Side-chain replacements in a minibinder against Ribonuclease M5

The binder covered a largely helical surface of Ribonuclease M5, where nonpolar side chains lay among histidines and lysines. It was 69 residues long and presented two helices to the target. All structures and binding effects described here were computed rather than measured, and may be mistaken.

Target sequence: MKKIKEVIVVEGKDDTKRLALAVDADTLETNGSAISEATLAQIKTLQASRGVIVFTDPDFSGERIRKTISAAVPGVKHAFLPRKAGVPTKAGGSLGVEHASPAAIQTALAHLYTEQIDEPQQLISHHDLIAAGLLAGPTARQRREQLGERLGIGYVNGKQLPKRLQLFQIQPADFWAAVDQLTTEEK

Starting binder: MNWEEYVEKFEEAYRRNDRAYNELLRFEQQGDPEGIEEGERAKEEADRRFDELEEELAEWLERERRRRQ

Structure prediction before any mutation:
Amino acid sequence: MKKIKEVIVVEGKDDTKRLALAVDADTLETNGSAISEATLAQIKTLQASRGVIVFTDPDFSGERIRKTISAAVPGVKHAFLPRKAGVPTKAGGSLGVEHASPAAIQTALAHLYTEQIDEPQQLISHHDLIAAGLLAGPTARQRREQLGERLGIGYVNGKQLPKRLQLFQIQPADFWAAVDQLTTEEK
Amino acid sequence: MNWEEYVEKFEEAYRRNDRAYNELLRFEQQGDPEGIEEGERAKEEADRRFDELEEELAEWLERERRRRQ
């Protein structure tokens, strides 16, 4: 296993134990979504010296952690645990990194995003999201799942989708190329 | 209501959700428990209104689909 230079921020010790099966990396644990000022200061220091990767659960708690760190520490990198690839982990899996296979963790850590530090522009309009069938109707959830997988940004619900796309500056050409590849199960 | 009206309503709903979430995050960073409680209520209301709008659009789409049969 290659040593990862960056420190990986995770939610707890079980995540650290699971990552150790997949990669050789140092971790920092937030121990919940209410991240202390002391922990944020540690993350700032680590970002300046080694770099930081935020790797949290694909749920509300993990999203809160990610946003809190991003607001406080510009330039951190992000890894997202992918969910959909025909693997039954979605049906028998859990909400946590602690349950992900070593291969899934390695894949997620191979596809890192850096948050745009500038005041990000909205590049994908709300009209685009509705027109792409991503916000409402019987296939919207399925389409969002596929879109998140193709763009490597993880699953997002409709409320979070525009902000996720904006925050990571997904370009319209890449967005529409991904949308064009989505499958529709409707007759 | 028509398609353009739904787009406008979703734009407003996203703005309300974003504002509520950002205010809640600020209260959490400041450690203001009264602000956190109030901010959580505002976020829940914004989420509820968003969910209602999603259901309205889904129902409208279903009616449009049935009309074409």

Each trial altered the baseline, the best design so far, and was compared with it. Binder positions 3 to 29 lay in the first helix, and positions 39 to 61 in the second.

In the first trial, Y14->Q + L25->I ranked worse. Binder Y14 had rested among target H126, L135, K159 and P162 and hydrogen-bonded to the G158 backbone, while binder L25 had touched target T68. The variant had no reliable placement, so neither replacement could be singled out.

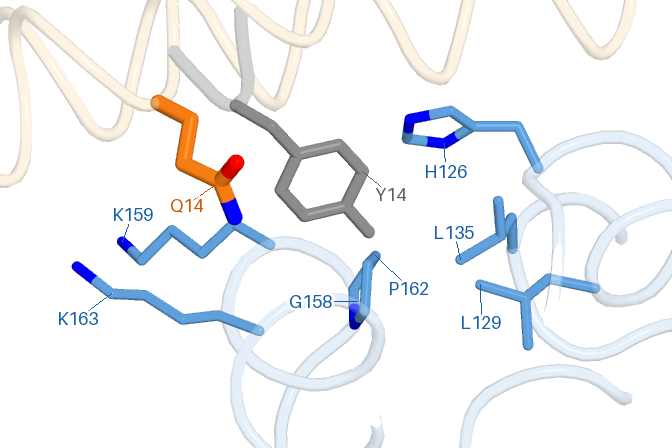
Y14->Q near target H126, G158 and P162, with the old side chain gray, the new one orange and target residues blue. Only one of the repeated predictions is pictured each time, with dashes for its possible hydrogen bonds; the text counts only contacts that most of the models share.

D18->L + F50->Y gave a large predicted gain and became the baseline. Binder position 18 exchanged a salt bridge with target K163 for packing against it. At position 50, the ring stayed against target K159 and now hydrogen-bonded to H126, presumably through its added hydroxyl. The binder also shifted, bringing its E11 into hydrogen bonds with target Q122 and the H126 backbone, so the credit could not be divided.

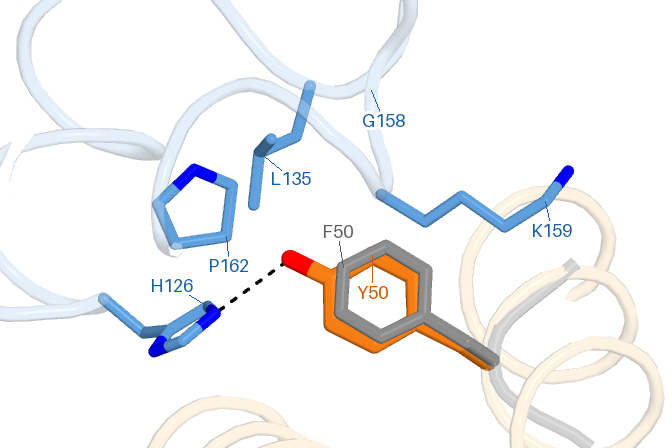
F50->Y near target H126 and K159, with the two binders superimposed.

With F10->G + L57->F, the modelled interaction became far weaker, and no dependable pose emerged. Binder F10 had covered target H126, I130 and L135, and binder L57 had met I130 and A136. Glycine may have left a cavity and loosened the helix, or the larger ring at 57 may have crowded this patch.

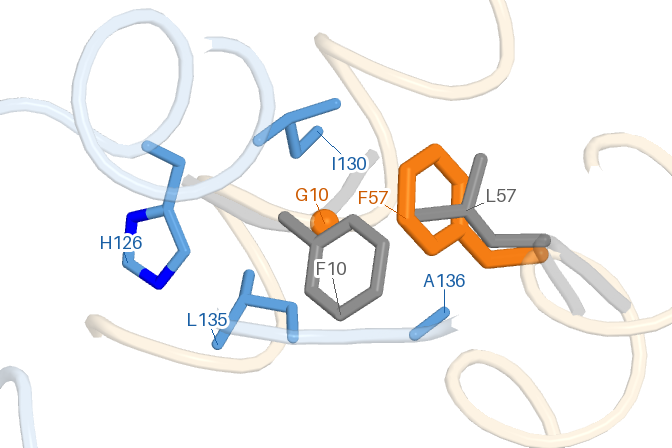
F10->G + L57->F near target I130, L135 and A136, overlaid on the baseline pose.

E11->L + Y21->T also ranked far worse, again without a trustworthy pose. Binder E11 had hydrogen-bonded to target Q122 and H126, which a leucine side chain cannot do. Binder Y21 had bonded to target E115 and lain against K163 and L167, a span probably too long for threonine.

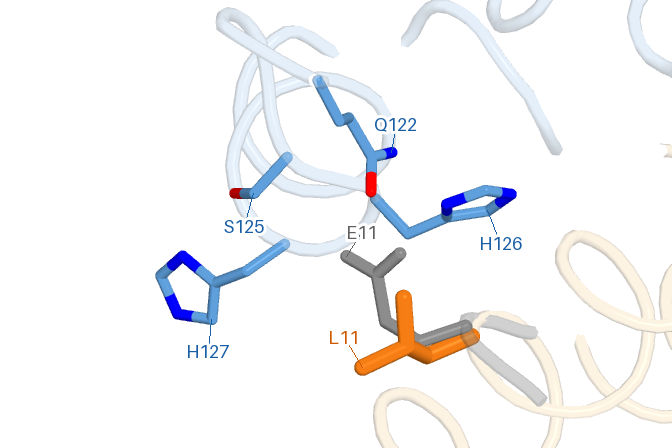
E11->L near target Q122 and H126.

K43->E strengthened the modelled interaction and was carried forward. The binder's lysine had only grazed target K163, whereas glutamate formed salt bridges with both K67 and K163. Placing a negative charge between these positive groups was the likely benefit.

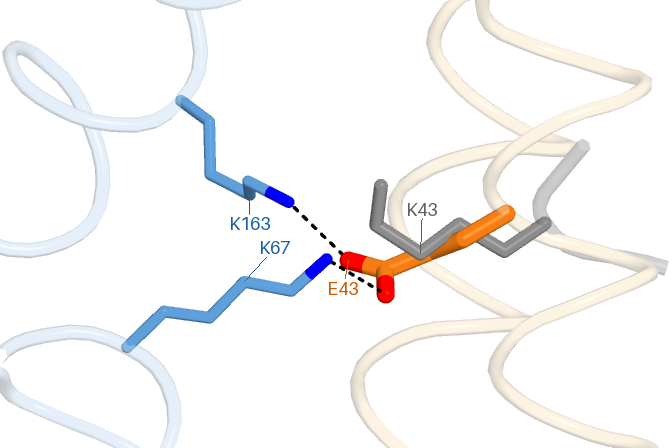
K43->E near target K67 and K163.

Y14->Q alone brought a predicted loss. The binder's glutamine kept target H126 and P162 and the hydrogen bond to Q166, but gave up the ring's packing on Q122, K163 and Q166 and its bond to the K163 backbone. New contacts from binder L18 and Y21 apparently did not compensate.

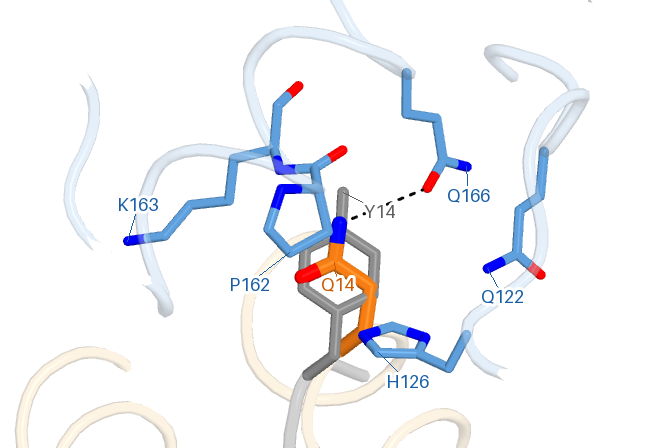
Y14->Q near target H126, P162 and Q166.

E23->D left the ranking essentially unchanged, and the baseline stayed. Neither side chain held a steady contact with the target, and the charge was preserved.

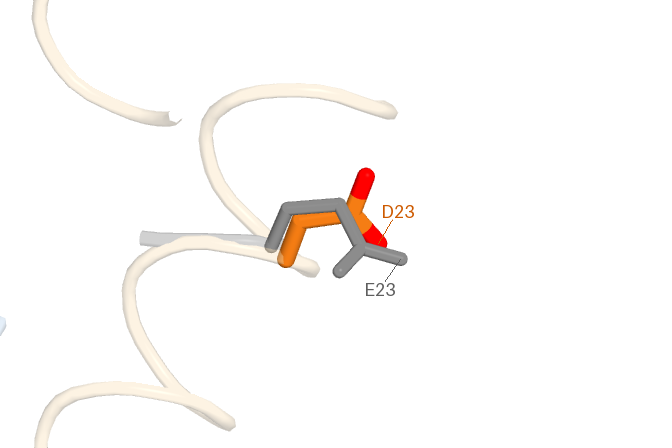
E23->D, with no target residue close enough to be drawn.

A large predicted loss followed Y14->Q + E43->K. Binder Q14 again bonded to target Q166, but the restored lysine lost the salt bridges to target K67 and K163. Since the drop was more severe than with Y14->Q alone, it supported the value of an acid at 43.

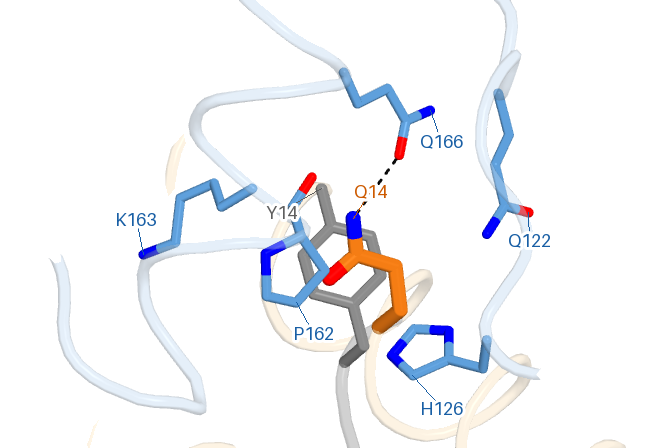
Y14->Q near target H126, K163 and Q166.

E11->T + Y14->L ranked far worse. Binder T11 only brushed target H126 and I130, while L14 settled against H126 and L135 as the binder moved. The hydrogen bonds from both positions disappeared, suggesting that nonpolar contact could not substitute for them.

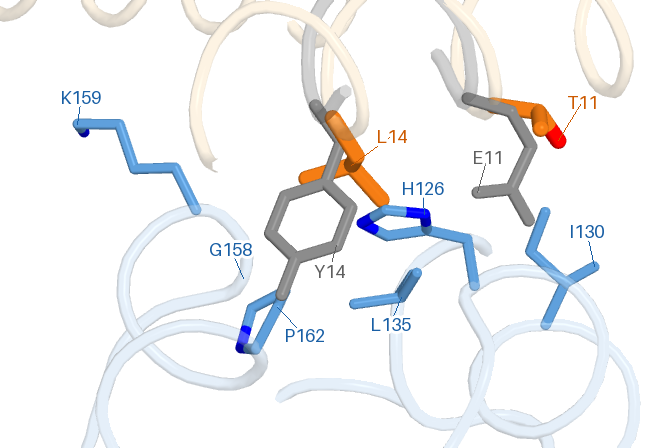
E11->T + Y14->L near target H126, I130 and L135, with the two binders superimposed.

The modelled interaction weakened with V7->A + L57->I. The smaller binder A7 kept target H127 but lost H126, and binder I57 kept target A136 but lost I130. Either gap could have mattered, since isoleucine matches leucine in size but branches nearer the backbone.

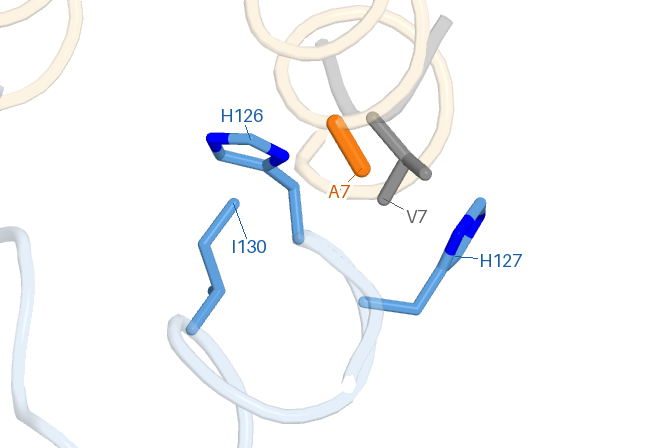
V7->A near target H126, H127 and I130.

W3->Y + E11->T produced a predicted loss. The smaller ring at binder position 3 still met target H127 and I130 but no longer reached A131. Binder T11 again seemed too short to reproduce glutamate's hydrogen bonds to target Q122 and H126.

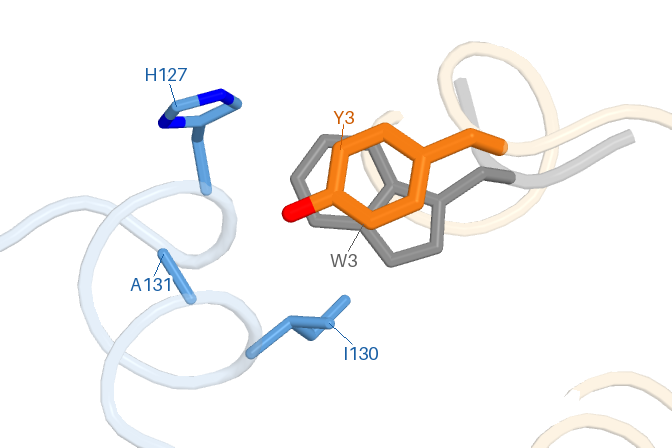
W3->Y near target H127, I130 and A131.

L18->E + L57->F ranked far worse and could not be placed with confidence. Binder L18 had lightly touched target K163, Q166 and L167, and L57 had packed against I130 and A136. Both variants carrying F57 had now lost a clear pose, which cast suspicion on the ring, although it was never tried alone.

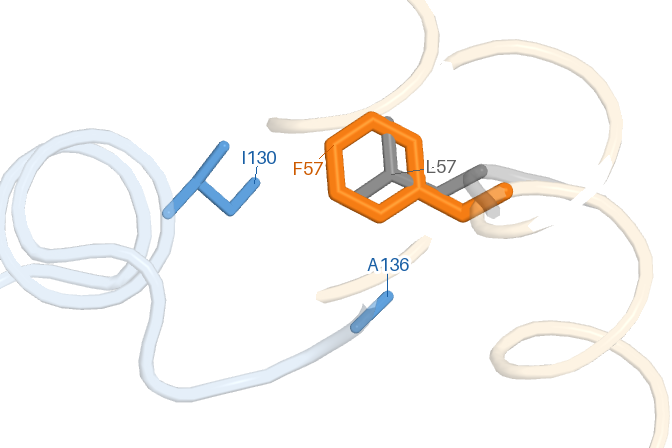
L57->F near target I130 and A136.

Y21->D + L24->E made the modelled interaction much weaker. Binder D21 gained a salt bridge to target K163 but surrendered tyrosine's bond to E115 and its packing on L167. Binder E24 lost leucine's contact with target A71, and binder L25 and E28 lost contacts too. The new charge pair apparently could not repay the lost packing.

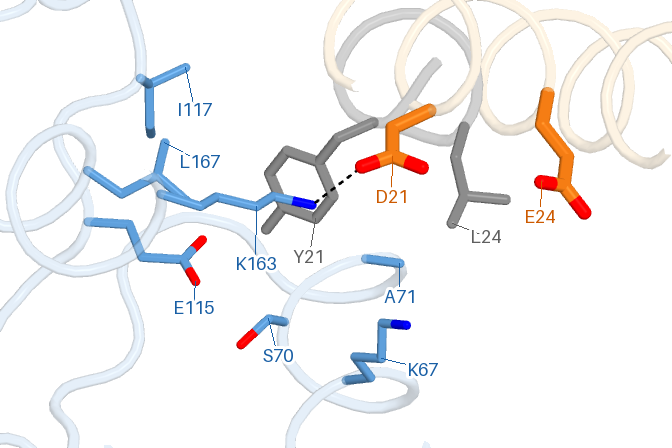
Y21->D + L24->E near target A71, E115, K163 and L167.

Y14->Q + G39->A ranked better and became the baseline. Binder Q14 lay against target H126 and P162 and bonded to Q166, much as before. Because Y14->Q alone had ranked worse against the same baseline, the gain pointed to A39. The contacts did not explain it, as neither glycine nor alanine steadily touched the target; alanine may have stabilized the second helix.

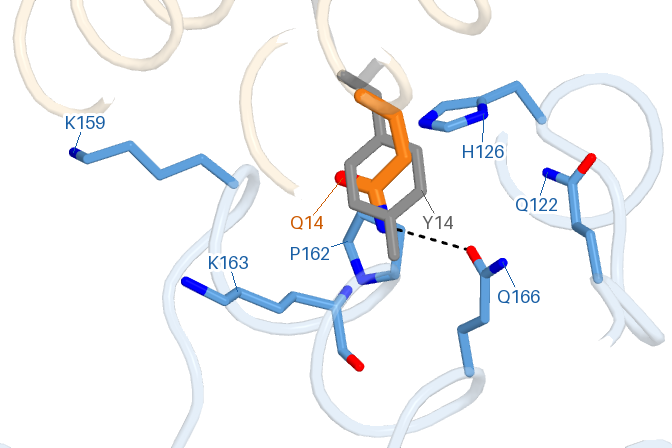
Y14->Q near target H126, P162 and Q166.

Q14->F made no appreciable difference to the ranking, so glutamine remained. The binder's new ring added packing on target K163 and Q166 but lost the hydrogen bond to Q166, while binder L18 lost its contacts with Q166 and L167. These changes may have cancelled out.

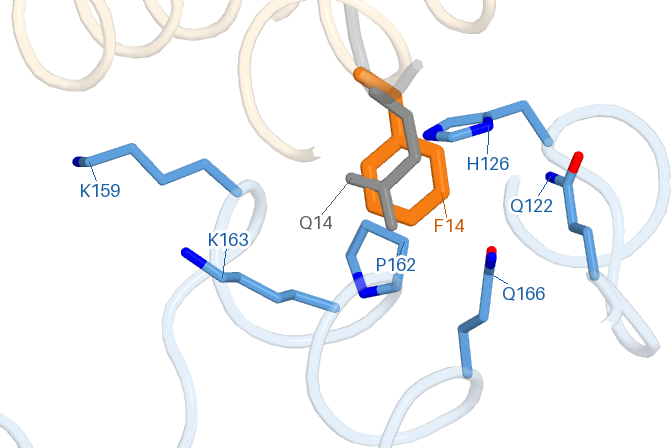
Q14->F near target H126, P162, K163 and Q166.

Q14->R + L18->R resulted in a large predicted loss. Binder R14 preserved glutamine's contacts and also met target K163, but R18 lost leucine's hold on K163, Q166 and L167. Binder Y21 came away from target E115 and K163. Added positive charge near the target's lysines was a plausible cause.

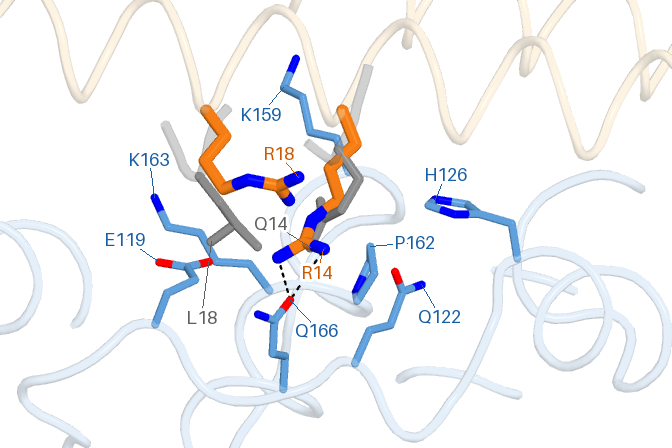
Q14->R + L18->R near target H126, K163 and Q166.

The best design overall carried Y14->Q + D18->L + G39->A + K43->E + F50->Y. It ranked far better than the start, and its interface was predicted with confidence.

Final binder: MNWEEYVEKFEEAQRRNLRAYNELLRFEQQGDPEGIEEAERAEEEADRRYDELEEELAEWLERERRRRQ

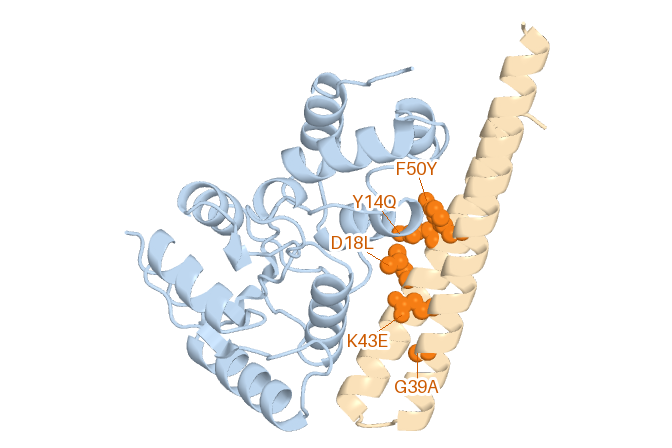
The final complex, with the target pale blue, the binder pale orange and side chains differing from the start as orange spheres.

The predictions favored nonpolar binder side chains over target H126, H127, I130, L135 and A136, supplied by W3, V7, F10 and L57. Around target H126 they also favored hydrogen bonding, from binder E11 and Y50. Binder position 14 accepted tyrosine, glutamine or phenylalanine, depending on context. Binder L18 and Y21 covered target K163 and L167, and L24 covered A71. Acids at binder 43 and 51 paired with target K67, K163 and K159, while alanine was preferred to glycine at 39.

The predictions argued against lysine at binder 43. On the less certain evidence of paired replacements, they also disfavored shortening 3, 7, 10, 11 or 21, placing charges at 18, 21 or 24, and exchanging L57 for phenylalanine or isoleucine.